User: What chemical problem does this site on RNA 2',3'-cyclic phosphodiesterase from unclassified Hydrogenobaculum pose for a 63-residue minibinder?

Target: MRFFIGIFTTKKLEEHVNRLKNEISDAILGKWVEPQNLHITLQFIGDVEESKRINLLYNLEEISKNLSPFTVSYTGIGAFPNTSKPRILWIGISKGANNLKALANKIIKANAKSGIEPESKPFYPHVSICRIHEITSNKIYPFMRKHKDIFFLEEEISKIALVKSSLTSVGPIYTVVEEFYLKGSDVKA

Starting binder: MTKEEADEFYSFMVYYFDDYHFEVYIQIYEKLKKSDEPFSKEFGTKLFNKTYSQLKKLNKKLK

Predicted structure:
Amino acid sequence: MRFFIGIFTTKKLEEHVNRLKNEISDAILGKWVEPQNLHITLQFIGDVEESKRINLLYNLEEISKNLSPFTVSYTGIGAFPNTSKPRILWIGISKGANNLKALANKIIKANAKSGIEPESKPFYPHVSICRIHEITSNKIYPFMRKHKDIFFLEEEISKIALVKSSLTSVGPIYTVVEEFYLKGSDVKA
Amino acid sequence: MTKEEADEFYSFMVYYFDDYHFEVYIQIYEKLKKSDEPFSKEFGTKLFNKTYSQLKKLNKKLK
Repeated sequence: MRFFIGIFTTKKLEEHVNRLKNEISDAILGKWVEPQNLHITLQFIGDVEESKRINLLYNLEEISKNLSPFTVSYTGIGAFPNTSKPRILWIGISKGANNLKALANKIIKANAKSGIEPESKPFYPHVSICRIHEITSNKIYPFMRKHKDIFFLEEEISKIALVKSSLTSVGPIYTVVEEFYLKGSDVKA
Repeated sequence: MTKEEADEFYSFMVYYFDDYHFEVYIQIYEKLKKSDEPFSKEFGTKLFNKTYSQLKKLNKKLK
């Protein structure tokens, strides 16, 4: 079983992704990320022993209880590894990027103390929207330039999730194992 | 892993694997495409044999 810690986007971002897809999908052979899978990855965990899962849950609870909600702005289209060789299209984060980096660092450090080793990949906050097999038209390049700094959506981050990743014939399925609400975010009557 | 196998694995990662591992793989894939040396035994053998075999079986069942 493979796990990651992340933040799922709201349905509001899905409308923007659908518009982007409709504009450019004829230039791409690949796989668009399903709306329910749109997320920010804070840390990829992989397989983890049961005793370390207990510590993982404890670390996430402690971090979330002591962190206030913050605002993120979904802004711009970029690509990995770069815009000259786009293999992944992603939506970037402007406002709140430093909050996300700080949060990811806290999670990674706490989990490292619990024997959960960090991955070697640097943290760069983003929401992947399309995995590219082949570029079929050069119009993708002006598309990326057009959207480099376009503001899409602003929203409050109020929870983080421990997520299970399962491989299927239609791509990955992400199942929320547990949600951890930030300070003051889980209010019940 | 040969260059042909790396291309098959790339295609497979696009459609069936999780976003994180695809992000990691594309960095390695770009380096491997530029190199004339064969893929590292440590990188290609363990992950390729287990994951690729399992996903090939799944792909055949569904198509």

Model: The site mixes basic side chains (R2, R87, K121, R131), polar groups (H39, T41, H126, S128) and hydrophobic patches (F44, F80, I88, L167). A binder has to cover the greasy surfaces without leaving buried polar groups unpaired. All structures and effects here come from computation, not experiment.

Each design is compared with the template, the best binder so far. Edited residues are the binder's, and the partners they touch are the target's.

User: What about F17L+I26V+S40L? Loop residue F17 touches L167, I26 in helix 2 lies against F80, R87 and I88, and S40 has no lasting partner.

Model: The set is predicted to be neutral, so the template stays. L17 makes a backbone hydrogen bond to R131, V26 keeps the old partners and adds P81, and L40 stays unengaged. Smaller hydrophobic residues seem tolerated at 17 and 26.

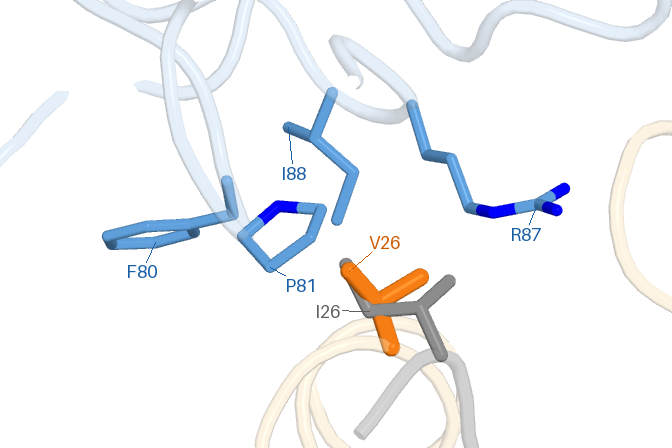
I26V beside F80, P81, R87 and I88, with the old side chain gray, the new one orange and target residues blue. The close-ups each come from a single predicted structure, whose polar contacts are dashed; a bond that most other predictions lack is treated as absent in the text.

User: And V14I+Y16H+F17L+E23D? V14 sits against G30 and R131 through H133, Y16 meets S169, and F17 meets L167. E23 touches F80 and I88, pairs with K121 and hydrogen-bonds to H126 and S128.

Model: Predicted affinity falls, and no reliable binding geometry emerges. Aspartate keeps the charge but may be too short for E23's polar partners, though the other edits could also contribute.

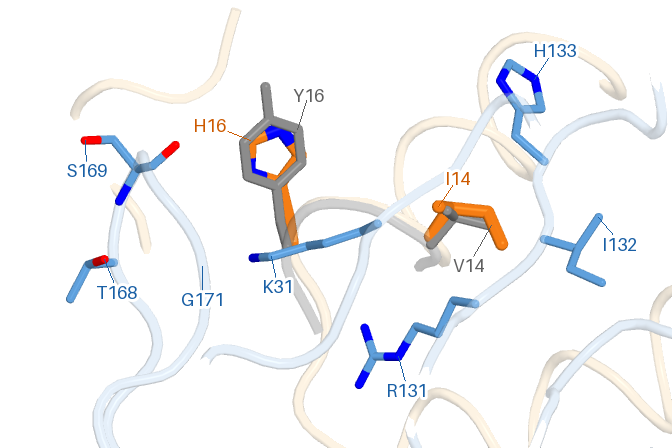
V14I and Y16H near K31, R131, H133 and S169.

User: What does S11N+Y16K+E23M+K33R do? S11 touches H133, Y16 touches S169, E23 holds that polar network, and K33 sits near the like-charged R87.

Model: It is predicted to be strongly deleterious, with the binder's placement uncertain. Methionine cannot replace a carboxylate's salt bridge, and the edits add positive charge against an already basic site.

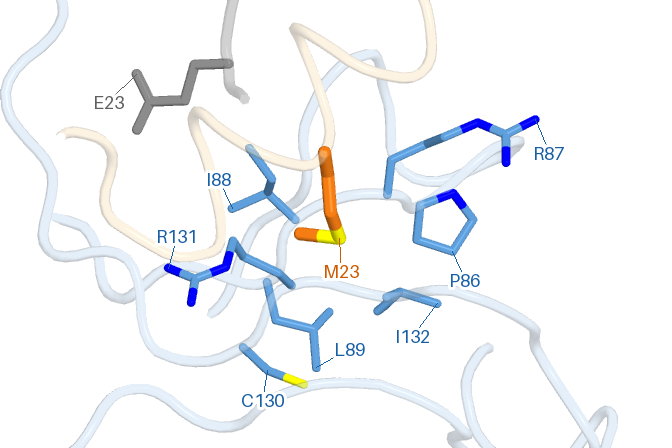
E23M overlaid on the template's pose, near R87, I88 and R131.

User: How about Y20E+H21S+E30D+Q54E? Y20 lies against F44 and K121 and hydrogen-bonds to E119. H21 touches R2 and F44, E30 pairs with R87, and Q54 has no regular partner.

Model: This design outperforms in silico and becomes the template. E20 rests against F4, T41 and F44 and hydrogen-bonds to H39 and T41. S21 only grazes F44, D30 pairs with K85 and R87, and E54 is unengaged. Satisfying the polar pocket around H39 is a plausible gain, but no edit is tested alone.

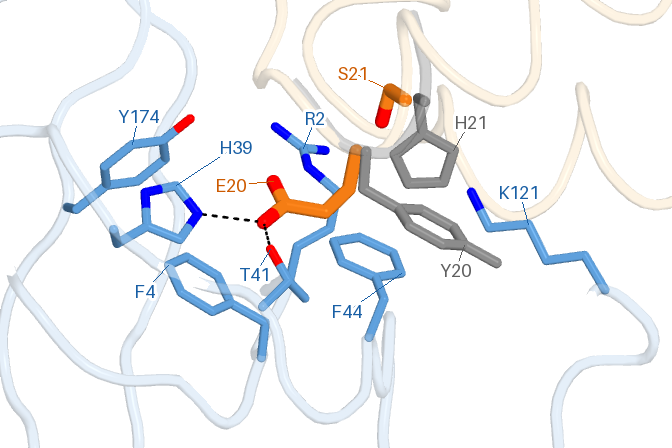
Y20E and H21S among R2, F4, H39, T41 and F44.

User: What happens with Y16H+Y29Q+Y52K? These tyrosines touch S169, R87 and, faintly, F44 and E119, respectively.

Model: Predicted affinity drops sharply, leaving no trustworthy pose. Such modest contacts hardly explain that; the rings may also support the binder's own fold.

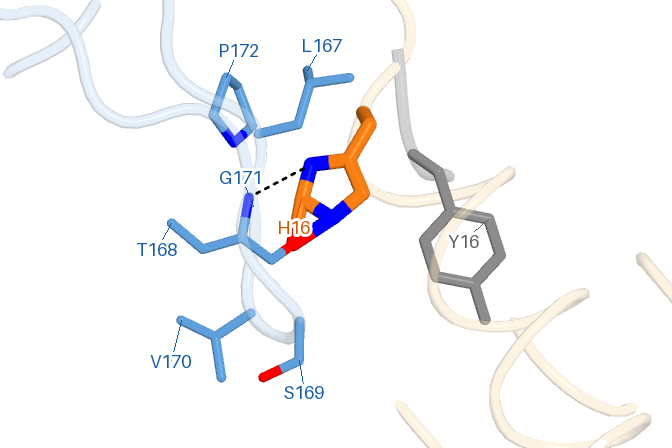
Y16H near L167, T168 and S169.

User: And S11K+V14F+Y15K+E20Y? S11 touches H133, V14 nestles by R131, Y15 covers G30, K31 and H133, and E20 bonds to H39 and T41.

Model: The combination is expected to reduce affinity greatly, and its docking is unresolved. Phenylalanine may crowd the space at 14, while restoring tyrosine at 20 removes the pocket's carboxylate.

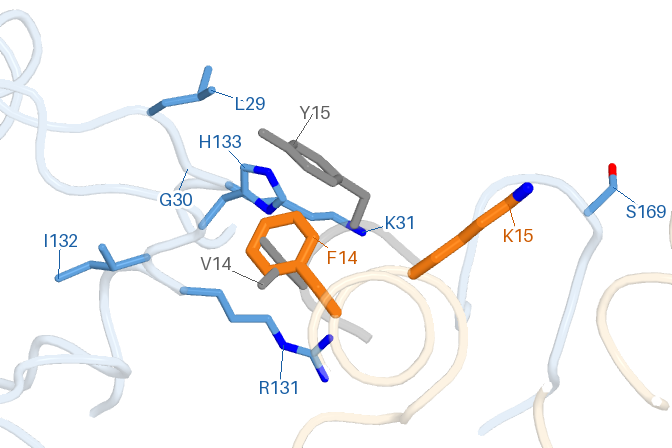
V14F and Y15K near G30, K31, R131 and H133.

User: What of Y15D+Y16V+D18W+Y52L? Y15 covers G30, K31 and H133, Y16 meets S169, and Y52 skims F44 and E119. Loop residue D18 pairs with R2, hydrogen-bonds to S165 and touches L167 and Y174.

Model: It underperforms badly in silico, without a dependable pose. A bulky indole cannot make D18's salt bridge, though losing the tyrosines could matter too.

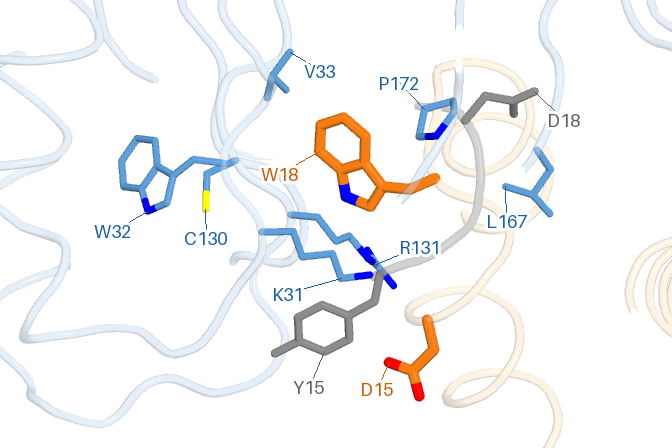
D18W and Y15D near K31, V33, R131 and L167.

User: How does E23L+Q27I+Y29K+F48L fare? E23 links K121, H126 and S128, Q27 brushes K121, Y29 touches R87, and F48's backbone hydrogen-bonds to R2.

Model: It is predicted to be deleterious. L23 still touches F80 and I88 but loses the polar links, and the other new residues make no lasting contact. The binder's I26 also leaves F80 and I88. Hydrophobic contact alone seems insufficient at 23.

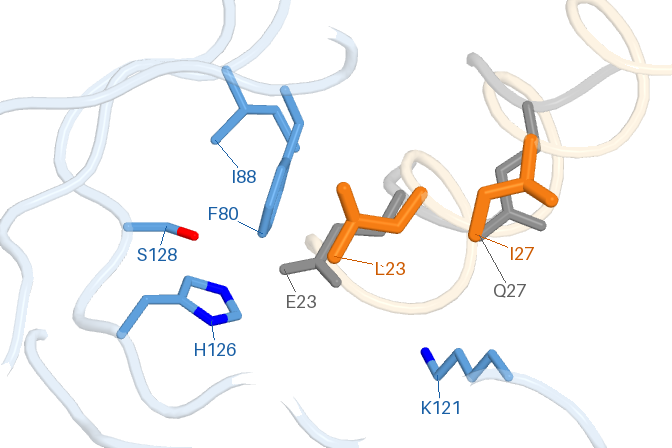
E23L and Q27I beside F80, I88, K121, H126 and S128.

User: What about Y10H+Y15M+F22W+F48Q? Y10 touches R87 and H133 and bonds to I132's backbone. Y15 covers G30, K31 and H133, F22 lies against I88 and R131, and F48's backbone bonds to R2.

Model: Predicted affinity falls steeply, and the complex is poorly defined. Histidine may not reach as far as Y10's hydroxyl, and tryptophan may overfill F22's space.

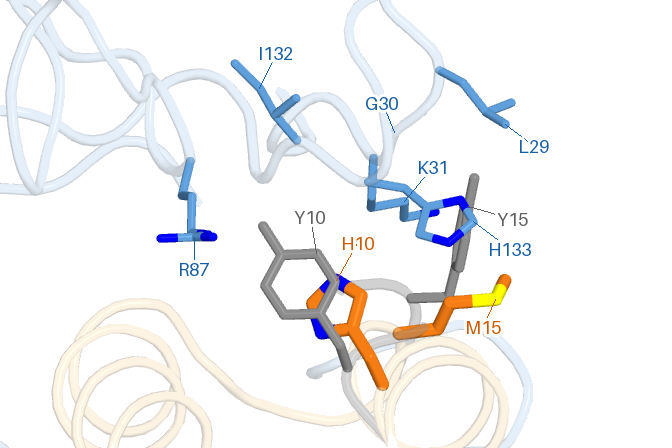
Y15M and Y10H overlaid on the template's pose, near K31, R87, I132 and H133.

User: And Y10N+F17Y+D18I+E20F? Y10 bonds to I132, F17 grazes R131, L167 and P172, D18 pairs with R2, and E20 bonds to H39 and T41.

Model: A large loss of affinity is predicted, with no credible arrangement. Replacing both acids with hydrophobic residues probably leaves their polar partners unsatisfied.

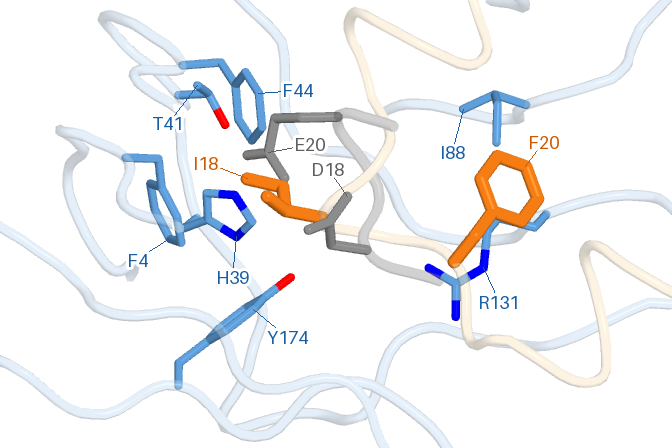
D18I and E20F near H39, T41, F44 and Y174.

User: What follows from V14M+F17H+D18S+F22L? V14 and F22 both touch R131, F17 skims it, and D18 pairs with R2.

Model: These edits are predicted to be highly deleterious, and the binder finds no clear position. They may disturb the fit around R131, while serine lacks the charge to pair with R2.

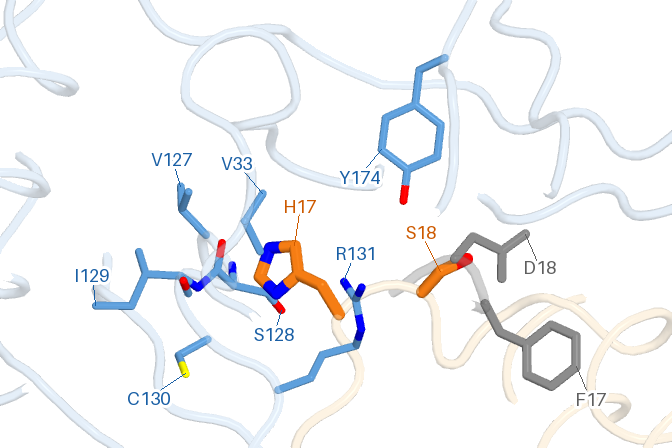
D18S and F17H overlaid on the template's pose, near V33, R131 and Y174.

User: How about Y15K+Y29M+L62A? Y15 covers G30, K31 and H133, Y29 touches R87, and L62 in helix 3 has no regular partner.

Model: Predicted affinity rises, making this the template. K15 lightly brushes K31, R131, G171 and P172, M29 is unengaged, and A62 touches S169. The binder's V24 gains F44 and its I26 gains P81, while D30 loses K85. These shifts do not clearly explain the gain, but both tyrosines appear dispensable, so Y15K alone is unlikely to explain the earlier loss.

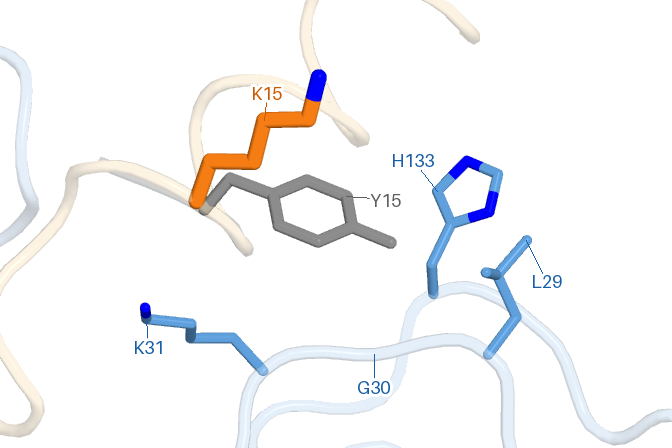
Y15K beside L29, G30, K31 and H133.

User: What does D18Q+E20L+S21Y+E23V do? D18 pairs with R2, S21 hydrogen-bonds to it, E20 bonds to H39 and T41, and E23 to H126 and S128.

Model: It underperforms severely in silico, and its pose is doubtful. Stripping these carboxylates together probably dismantles much of the polar interface.

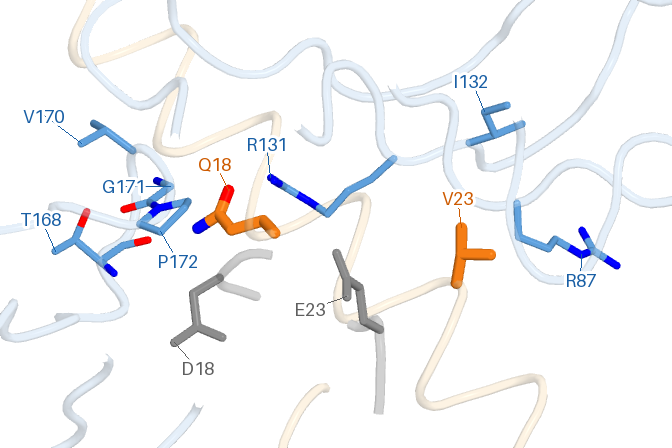
E23V and D18Q overlaid on the template's pose, near R87, R131 and T168.

User: And F17Y+D19N+F22R+I26M? F17 touches L167 and bonds to R131 through its backbone, and D19 forms a salt bridge with R131. F22 lies against I88 and R131, and I26 against F80, P81, R87 and I88.

Model: The set is expected to reduce affinity markedly, with no convincing placement. Neutralizing D19 while adding arginine nearby could turn attraction to R131 into repulsion.

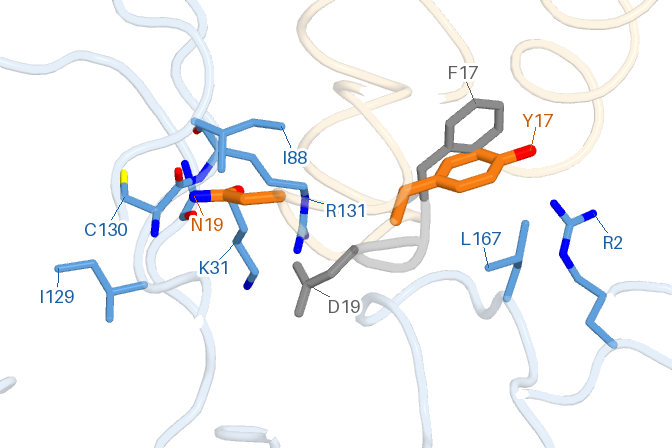
D19N and F17Y overlaid on the template's pose, near R2, I88, R131 and L167.

User: What about F17L+D18Y+D30V? F17 meets R131 and L167, D18 pairs with R2, and D30 touches P81.

Model: Predicted affinity plunges, and the binding mode is unclear. F17L is tolerated in an earlier combination, so suspicion falls on the lost acids, especially the well-connected D18.

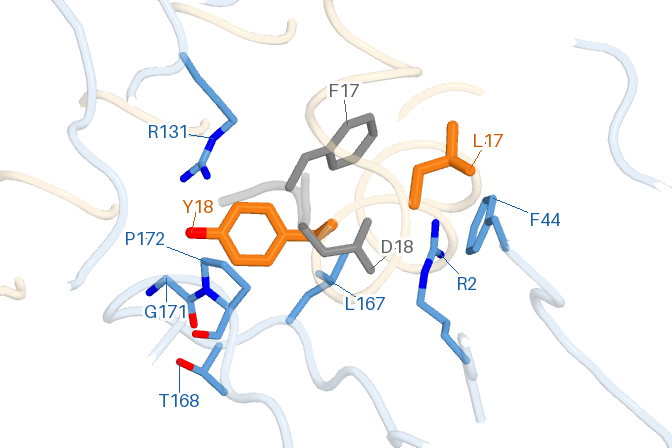
D18Y and F17L overlaid on the template's pose, near R2, R131 and L167.

User: How does Y10E+F17P+V24A+K61R compare? Y10 bonds to I132 and touches H133, F17's backbone bonds to R131, V24 touches F44, and K61 grazes S169.

Model: It is predicted to be very deleterious, lacking a well-defined pose. Proline could distort the loop leading into the binder's D18 and D19, and glutamate gives up Y10's ring.

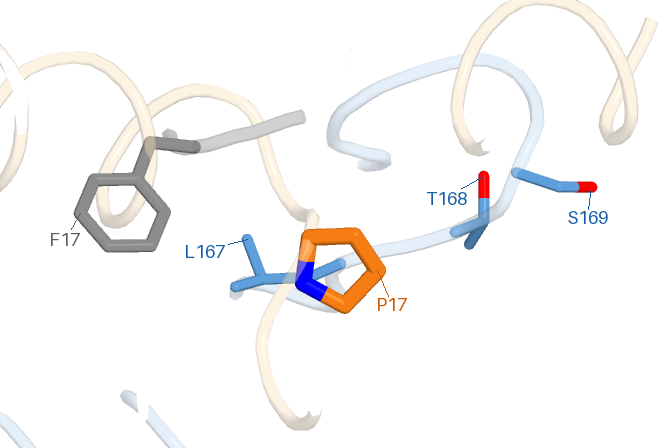
F17P overlaid on the template's pose, near L167, T168 and S169.

User: And A6L+F17L+V24K+I26V? A6 has no lasting partner, F17 meets R131 and L167, V24 touches F44, and I26 lies against F80, P81, R87 and I88.

Model: This set is expected to enhance affinity and becomes the template. K24 forms a salt bridge with E119. L6 is unengaged, L17 skims R131, L167 and P172, and V26 keeps its partners except F80. The binder's E54 now pairs with R2, while its S21 lets go. Since F17L and I26V appear in an earlier neutral set, the new charge pairs are a plausible cause, though unproven.

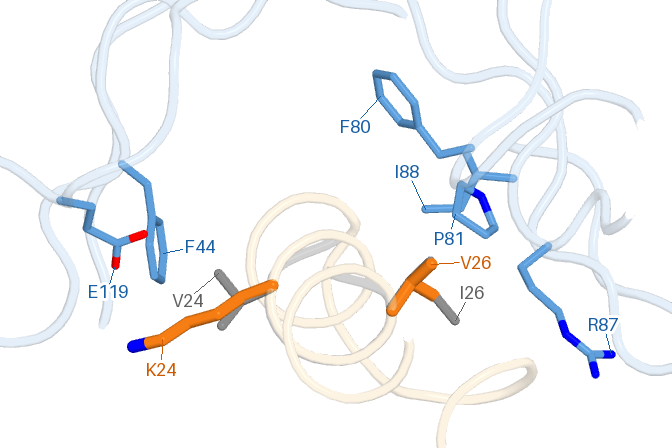
I26V and V24K near F44, F80, P81, R87, I88 and E119.

User: What of K33Y+T51V+L58I? K33 and T51 have no regular partners, while L58 in helix 3 rests on L167 and T168.

Model: It underperforms in silico. Y33 and V51 remain unengaged, and I58 keeps only L167. The binder gains contacts with H133 and R87, but its E23 and Q27 both lose K121. A shift in seating may cost more than it adds.

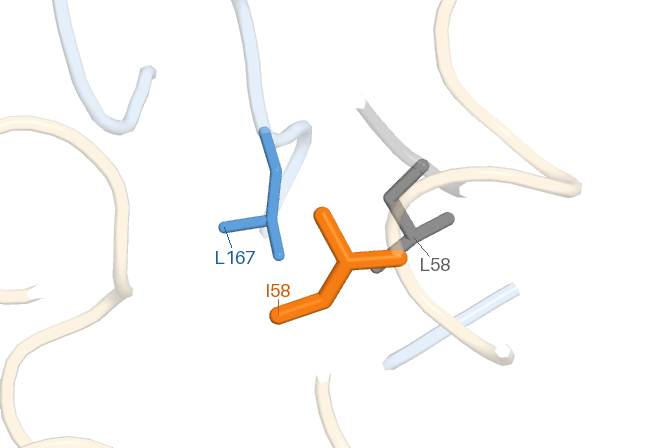
L58I beside L167, with the old binder overlaid on the new pose.

User: Which design comes out best overall?

Model: The template carrying Y20E+H21S+E30D+Q54E, Y15K+Y29M+L62A and A6L+F17L+V24K+I26V. It far outperforms the starting binder in silico, with a confidently modelled interface.

Final binder: MTKEELDEFYSFMVKYLDDESFEKYVQIMDKLKKSDEPFSKEFGTKLFNKTYSELKKLNKKAK

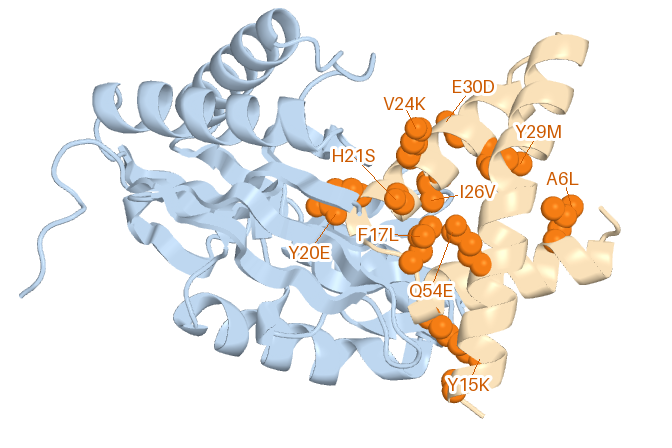
The final complex, with the target pale blue, the binder pale orange and side chains that differ from the start as orange spheres.

User: So what does this target want from a binder?

Model: The predictions favor an acidic cluster at the start of helix 2 and the preceding loop: D18 for R2, D19 for R131, E20 for H39 and T41, and E23 for K121, H126 and S128. At the edges, K24 pairs with E119 and E54 with R2.

Around those charges, they favor fitted side chains: Y10 reaching I132's backbone, compact V14 and aromatic F22 against R131, a small branched residue at 26 beside I88, Y16 at S169, and L58 on L167 and T168. Positions 15 and 29 do not need rings, and 17 accepts leucine.

They disfavor neutralizing the acidic cluster, shortening E23, enlarging V14, or replacing Y10, Y16 or F22. Because the edits come in groups, these preferences remain inferences about individual positions.